Client: A tyrosine sits in a loop at the site I am looking at on NsrR, a bacterial HTH-type transcriptional repressor. How does my 75-residue minibinder meet it?

Target sequence: MQLTSFTDYGLRALIYLATLPEGELASISKVTEIYSVSRNHMVKIINRLGQLGYVETVRGKNGGIRLGMPADQIVLGDVVRAIEPLQIVNCSEDFCHITPACRLKGILDSARLAFLAELDRHTLASLISDNPPLRVLLDRPVA

Starting binder: GEEEEEEEERREARRVRRASWRLLRLMREAVARGDGEAAERYRRELRRILRANGHLKPFRENVEGHMDRLEAELQ

Here is the predicted structure of the unmutated complex.
Amino acid sequence: MQLTSFTDYGLRALIYLATLPEGELASISKVTEIYSVSRNHMVKIINRLGQLGYVETVRGKNGGIRLGMPADQIVLGDVVRAIEPLQIVNCSEDFCHITPACRLKGILDSARLAFLAELDRHTLASLISDNPPLRVLLDRPVA
Amino acid sequence: GEEEEEEEERREARRVRRASWRLLRLMREAVARGDGEAAERYRRELRRILRANGHLKPFRENVEGHMDRLEAELQ
């Protein structure tokens, strides 16, 4: 099972931004460089995260991007609910005629909820806390 | 001009987002300590701000999702 590329790189972008010191901005170019992702793809991801409030864009010559809220307030399950399409099967009656009696939908809904429940135990801050190896891999100074 | 108006709109949106996240944090803290009365006060204020800023629809819907999940914890 694999998250969409959009969600995967969206979470990775947030992780990078969480490593920034208070007040520091990052460029989109730096994020694309670190993760080897196309600029066009990353721009779309950053725009969506900005609309949702997870990223703040500062315009102008000395502008850039940063987290739009504190990392310890960003729960991973909330981000995934906002940006990952989580429909596991198409159970609409237009697509599947057995939907009214289908137990598969109920079982898969339970699995989806369990996946999200695990993500709900973690914040963006918890991924970077006391994690010098991560900072080295992200080209950040080790505190 | 038009550039100055766009910048003022961005500043206003930033202020709204910051106020909303602060209220959501206060609501989360109230839920965590079991203070349903405080949680409801923060929820009402947060909903008021979001309704007054309906032009920020993706943000509003995202925050409402957070509020709904917090309300479920009070049950």
């Amino acid at each position: 099972m694999q998250l969409t590329s959009f969600t995967d790189y969206g979470l990775r972008a947030l992780i990078y931004l969480a490593t920034l010191p208070e007040g520091e901005l990052a460029s989109i170019s730096k994020v694309t460089e670190i993760y080897s992702v196309s600029r066009n793809h990353m721009v779309k991801i950053i725009n969506r995260l900005g609309q949702l409030g997870y990223v703040e864009t500062v315009r102008g010559k000395n502008g850039g991007i940063r987290l739009g809220m504190p990392a310890d307030q960003i729960v991973l399950g909330d981000v995934v609910r906002a940006i990952e399409p989580l429909q596991i099967v198409n159970c609409s009656e237009d697509f599947c005629h057995i939907t009214p009696a289908c137990r598969l939908k109920g079982i898969l809904d339970s699995a989806r909820l369990a996946f999200l429940a695990e993500l709900d135990r973690h914040t963006l801050a918890s991924l970077i806390s006391d994690n010098p190896p991560l900072r080295v891999l992200l080209d950040r100074p080790v505190a | 001009g038009e550039e100055e108006e766009e910048e003022e709109e961005r500043r206003e949106a930033r202020r709204v987002r910051r106020a909303s996240w602060r209220l959501l944090r206060l609501m989360r803290e109230a839920v965590a300590r079991g203070d349903g009365e405080a949680a409801e006060r923060y929820r009402r204020e947060l909903r008021r701000i979001l309704r007054a800023n309906g032009h920020l629809k993706p943000f509003r819907e995202n925050v409402e999702g957070h509020m709904d999940r917090l309300e479920a914890e009070l049950q």

Consultant: The structures here are computer models, and every binding outcome is predicted from them rather than measured. That tyrosine, target Y54, hydrogen-bonds with N62 and H66 on the binder's third helix, which also reaches target Q51, D78 and R81. The binder's first helix lays W21 against target G53 and M69, with arginines facing target E56, R59 and D72. This design is the current lead until a change improves on it.

Client: Does the step combining W21Y, N62I and R69Q weaken or strengthen association with the target?

Consultant: It is predicted to weaken it. In the current lead, binder W21 rests on target G53 and M69, binder N62 hydrogen-bonds to target L52 and Y54, and binder R69 forms a salt bridge with target D78. The changes shrink a ring, remove an amide and neutralize a charge. The variant cannot be placed reliably, and no single change can be blamed.

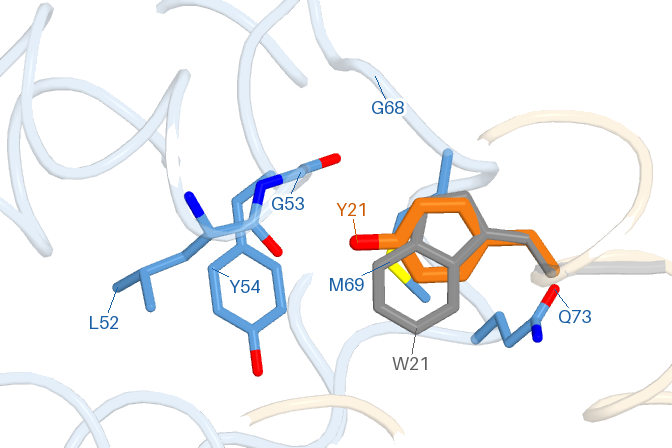
W21Y laid onto the earlier design's pose near target G53, M69 and Q73, with the old side chain gray, the new one orange and target residues blue. The close-ups each come from a single predicted structure, whose polar contacts are dashed; the description keeps to bonds found in a majority of the models.

Client: Is N62W likely to harm binding?

Consultant: Yes, the predicted harm is large. Binder N62 fits against target L52 and Y54, hydrogen-bonding to the former's backbone and the latter's side chain. The tryptophan version has no dependable pose, but such a bulky ring probably cannot reproduce the close polar fit of a small amide.

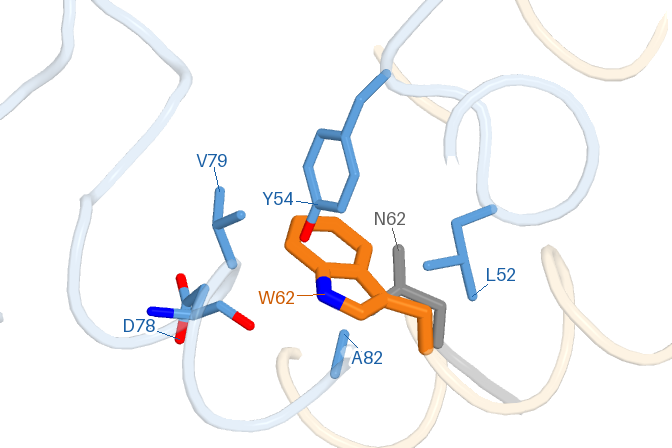
N62W laid onto the earlier design's pose beside target L52, Y54 and D78.

Client: Compared with the current lead, does W21R improve binding?

Consultant: No, predicted binding declines sharply. Besides covering target G53 and M69, binder W21 makes a backbone hydrogen bond with target Q73. With arginine, the binder's placement is uncertain. Glycine leaves the target backbone exposed, and a broad, flat ring plausibly covers it better than a flexible charged chain.

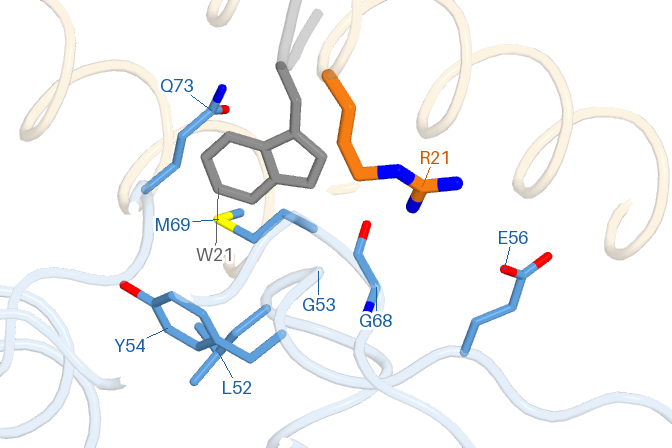
W21R among target G53, Y54, M69 and Q73.

Client: In which direction does R69K move binding, if any?

Consultant: Steeply downward, in the prediction. Binder R69 pairs with target D78 while lying against target R81, despite their shared positive charge. Lysine keeps the charge but gives no trustworthy pose. My inference is that arginine's reach and flat guanidinium group matter here, beyond charge alone.

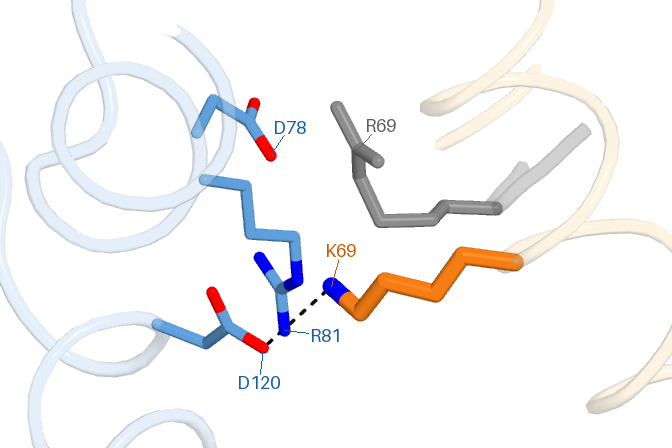
R69K beside target D78 and R81.

Client: Is the binder worse after R18N?

Consultant: Yes, it is expected to bind worse. R18, on the binder's first helix, forms a salt bridge with target E56, although the positive target R66 is close. The variant's contacts are unresolved, but a short, neutral asparagine cannot keep that bridge, a loss that seems to outweigh any relief from repulsion.

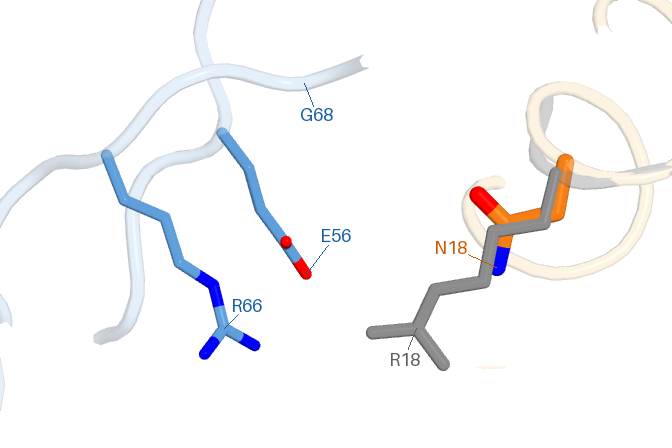
R18N near target E56 and R66.

Client: Does W21S weaken or strengthen the association?

Consultant: It greatly weakens the modelled association. No convincing pose emerges, and serine offers little to replace the ring lying on target G53 and M69. With both a long side chain and a tiny one faring badly, the lost aromatic surface is a likely common cause.

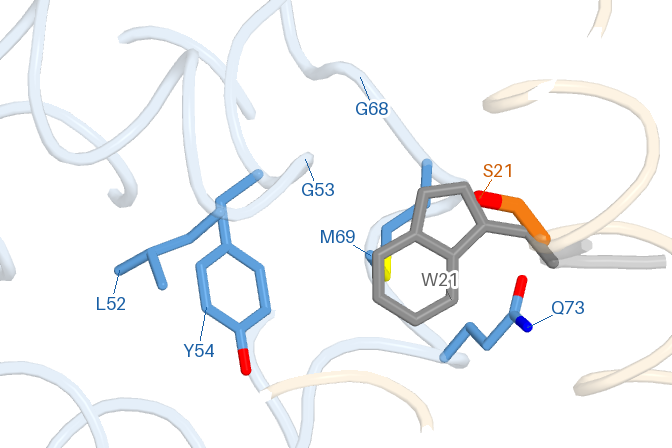
W21S with target G53, M69 and Q73.

Client: Are W21Q, P58I and H66F together likely to be harmful?

Consultant: Yes, they are predicted to be very harmful. Along with the tryptophan ring, the binder gives up P58, which touches target Q51, and H66, which hydrogen-bonds to target Y54 and D78 as phenylalanine cannot. The new arrangement is uncertain. Earlier steps make W21Q a suspect, but this one does not separate the changes.

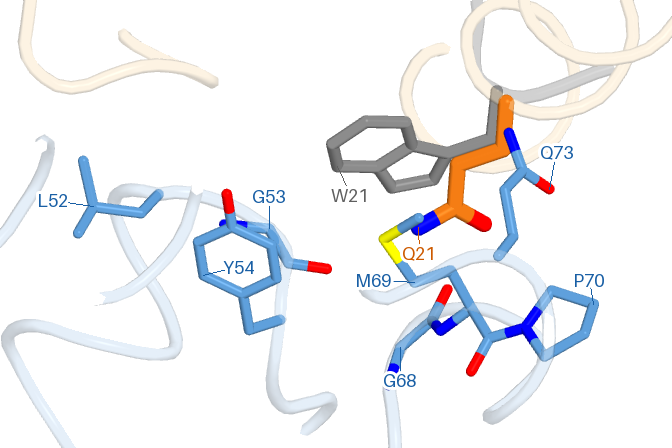
W21Q laid onto the earlier design's pose near target G53, M69 and Q73.

Client: Does P58E bind better than the current lead?

Consultant: No, computed binding declines. Binder P58 offers target Q51 a compact nonpolar surface from the third helix. Glutamate is longer, charged and costly to shield from water, which may suit that contact poorly, though there is no reliable pose to confirm this.

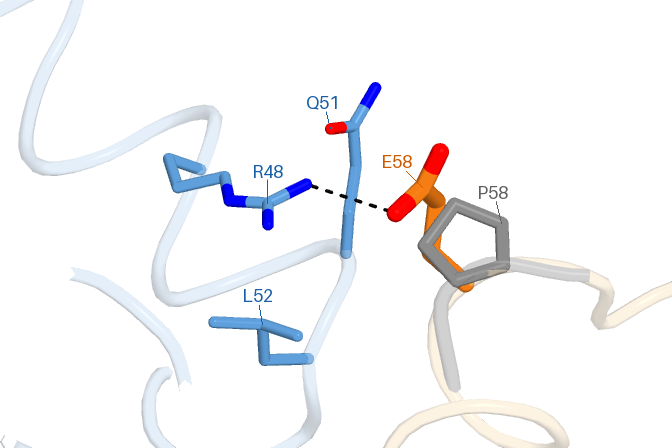
P58E beside target R48, Q51 and L52.

Client: Which way does binding go with R14T?

Consultant: Upward: predicted binding improves, and this becomes the current lead. R14, on the binder's first helix, lies against target E56 and forms a salt bridge with it, whereas threonine only grazes it. The contacts do not explain the gain. Possibly binder R18 already satisfies that glutamate, making another flexible arginine nearby more cost than help.

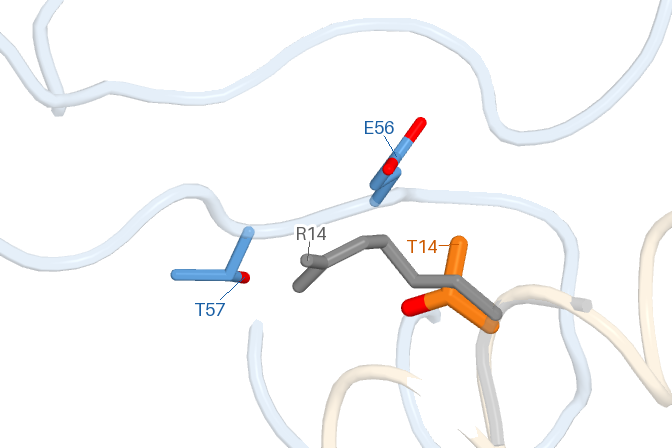
R14T next to target E56 and T57.

Client: With R14T carried forward, does R17N make a worse binder?

Consultant: Yes, it is predicted to bind far worse. R17, also on the binder's first helix, only brushes target G50, Q51 and G53, and the asparagine variant has no settled placement. Such light contact does not account for so large a loss.

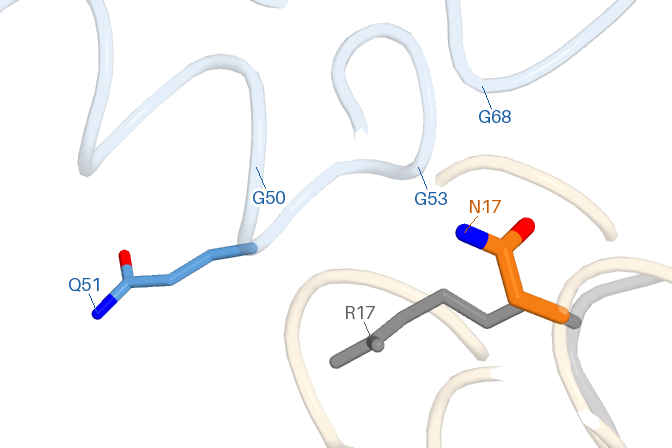
R17N near target G50, Q51 and G53.

Client: Does R17Y weaken or strengthen the association?

Consultant: It weakens it greatly in the prediction, again without a credible pose. Neither a small amide nor a large ring replaces the binder's arginine near target G50 and Q51. That suggests a need for positive charge or flexible reach at this position.

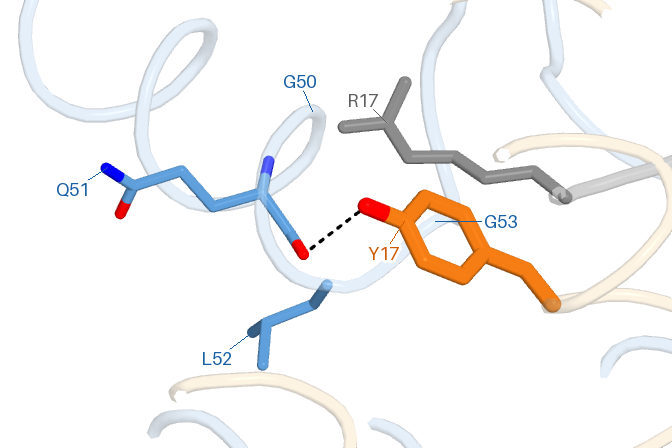
R17Y near target G50, Q51, L52 and G53.

Client: Is R69K likely to be harmful now that the binder carries T14?

Consultant: Yes, the expected loss is again large. Binder R69 still bridges to target D78 and leans on target R81, and the lysine version still cannot be positioned with confidence. The improvement on the first helix apparently does nothing to relax this preference on the third.

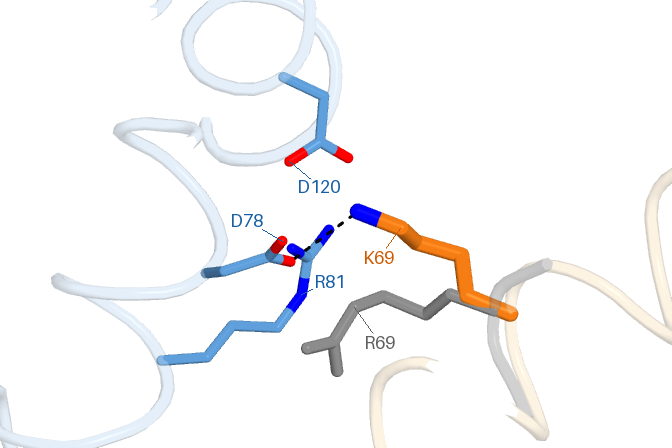
R69K with target D78, R81 and D120.

Client: Against the current lead, do T14R, L24F and R25E together improve binding?

Consultant: No, modelled binding declines. All lie on the binder's first helix. R14 regains its salt bridge with target E56, F24 loses leucine's faint touch on target Q73, and E25 rests on Q73 as the arginine does. Binder H66 also gains packing against target Y54. Undoing the favorable R14T probably contributes, but the effects of the other changes cannot be separated.

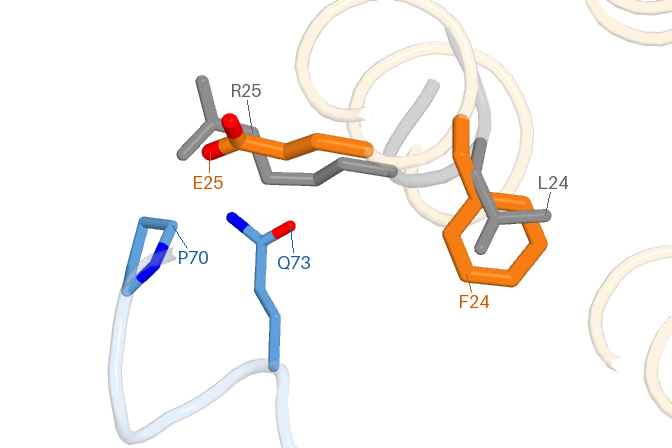
R25E and L24F beside target P70 and Q73.

Client: What is the direction of any shift with R10H?

Consultant: Upward: binding is predicted to improve, so R10H joins R14T in the current lead. On the binder's first helix, R10 presses against target R59, positive against positive. Histidine keeps that packing, adds contact with target T57 and hydrogen-bonds to its backbone. Trading repulsion for a hydrogen bond plausibly explains the gain. Binder T14 also settles against target E56, and binder W21 against target Y54.

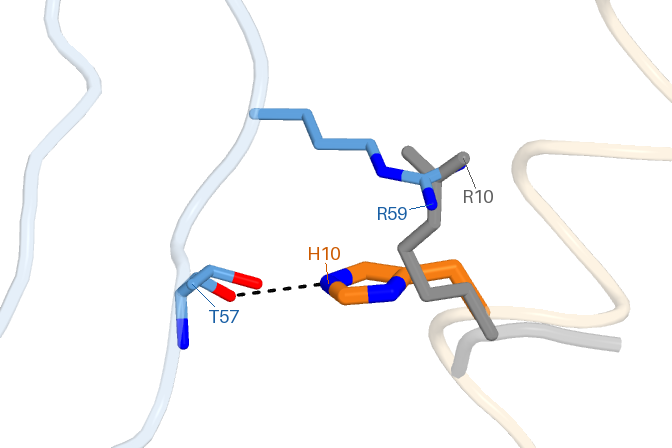
R10H beside target T57 and R59.

Client: Is the binder worse after R17K, H66I and E73R?

Consultant: No, it is expected to bind better, and all three enter the current lead. Binder K17 stays positive and turns a glancing contact into a hydrogen bond with the backbone of target G50. Binder I66 still lies against target D78, but gives up histidine's hydrogen bonds and its packing on target Y54. Binder position 73, on the third helix, has no lasting target contact either way. The lysine's bond may help, but no change is isolated.

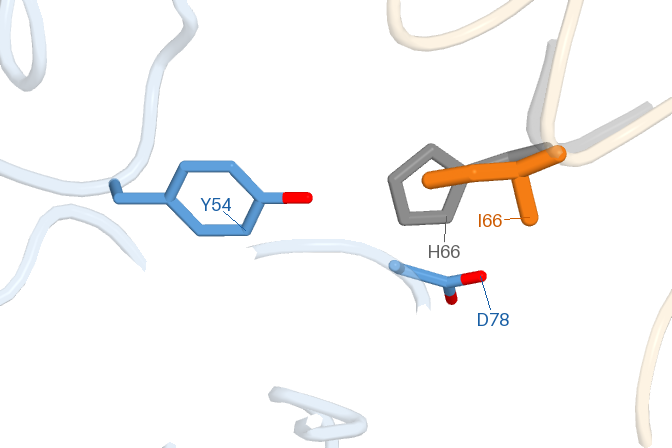
H66I next to target Y54 and D78.

Client: Do R25V, I66V and R69D together weaken or strengthen the association?

Consultant: They weaken it severely, by prediction. Binder V25 keeps contact with target Q73 but loses the salt bridge that R25 makes with target D72 in the current lead. Binder V66 still touches target D78. Binder D69 gains a bridge to target R81, but now sets a negative charge beside D78, the arginine's partner. Binder W21 also loses its backbone hydrogen bond with target Q73. Poorer pairing with the target's aspartates is a reasonable reading, though the blame cannot be divided.

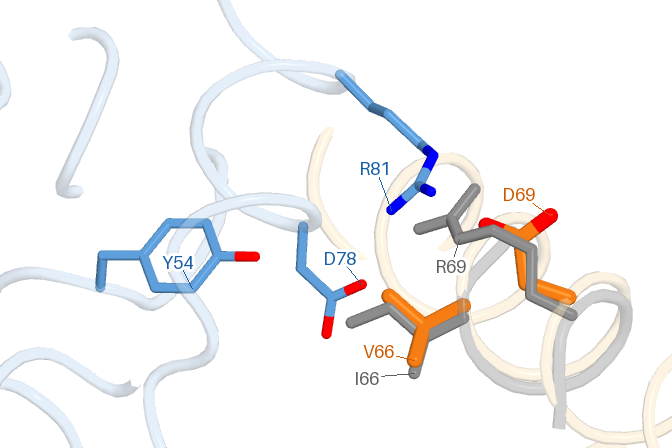
R69D and I66V with target Y54, D78 and R81.

Client: Is P58A likely to harm binding?

Consultant: No, it is predicted to be about neutral, and the current lead keeps its proline. Alanine preserves the contact with target Q51, although binder H10 no longer packs against target T57. Taken with P58E, this suggests that a small nonpolar side chain is enough, with no special need for the proline ring.

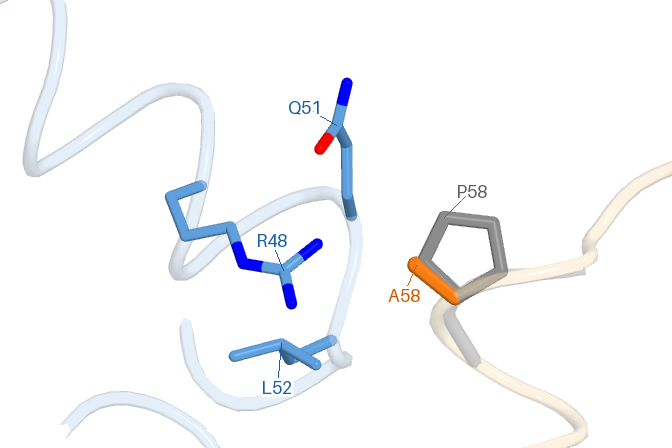
P58A beside target R48, Q51 and L52.

Client: Which design is best overall?

Consultant: The one carrying R10H, R14T, R17K, H66I and E73R. It is predicted to bind far better than the starting design, and its interface is modelled with confidence.

Final binder: GEEEEEEEEHREATRVKRASWRLLRLMREAVARGDGEAAERYRRELRRILRANGHLKPFRENVEGIMDRLEARLQ

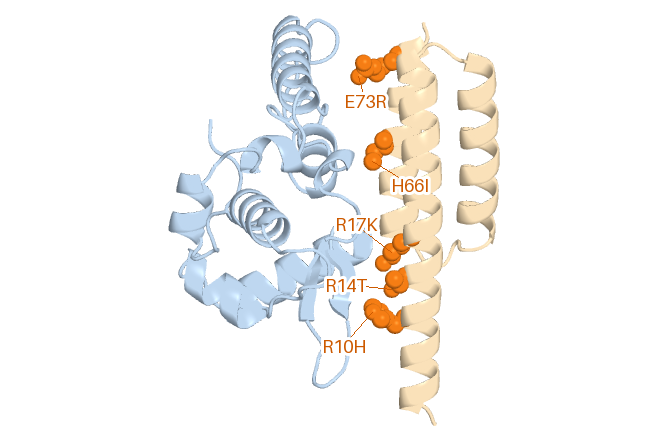
The whole final complex, with the target pale blue, the binder pale orange and side chains that differ from the start as orange spheres.

Client: What does this target want from a binder?

Consultant: The predictions favor a tryptophan at binder position 21, spread over target G53, Y54 and M69, and a small hydrogen-bonding asparagine at 62 against target L52 and Y54. Nearby, the backbone of binder F59 bonds to that of target Q51. They also favor arginines facing the target's acids: binder R18 with E56, and especially binder R69 with D78. Binder R25 and R28 bridge to target D72 and D78 in the final model, though neither is examined alone.

Around these, the predictions favor histidine at binder position 10 beside target T57 and R59, threonine at 14, and proline or alanine at 58. Position 17 appears to want a long, positive side chain, and isoleucine is accommodated at 66, at least with its accompanying changes.

They disfavor replacing the ring at binder position 21 with a nonaromatic polar chain, or placing a bulky ring at 62, glutamate at 58, asparagine at 17 or 18, or tyrosine at 17. Charge alone is a poor guide: the salt bridge from binder position 14 is dispensable, while even lysine at 69 is predicted to cost a great deal.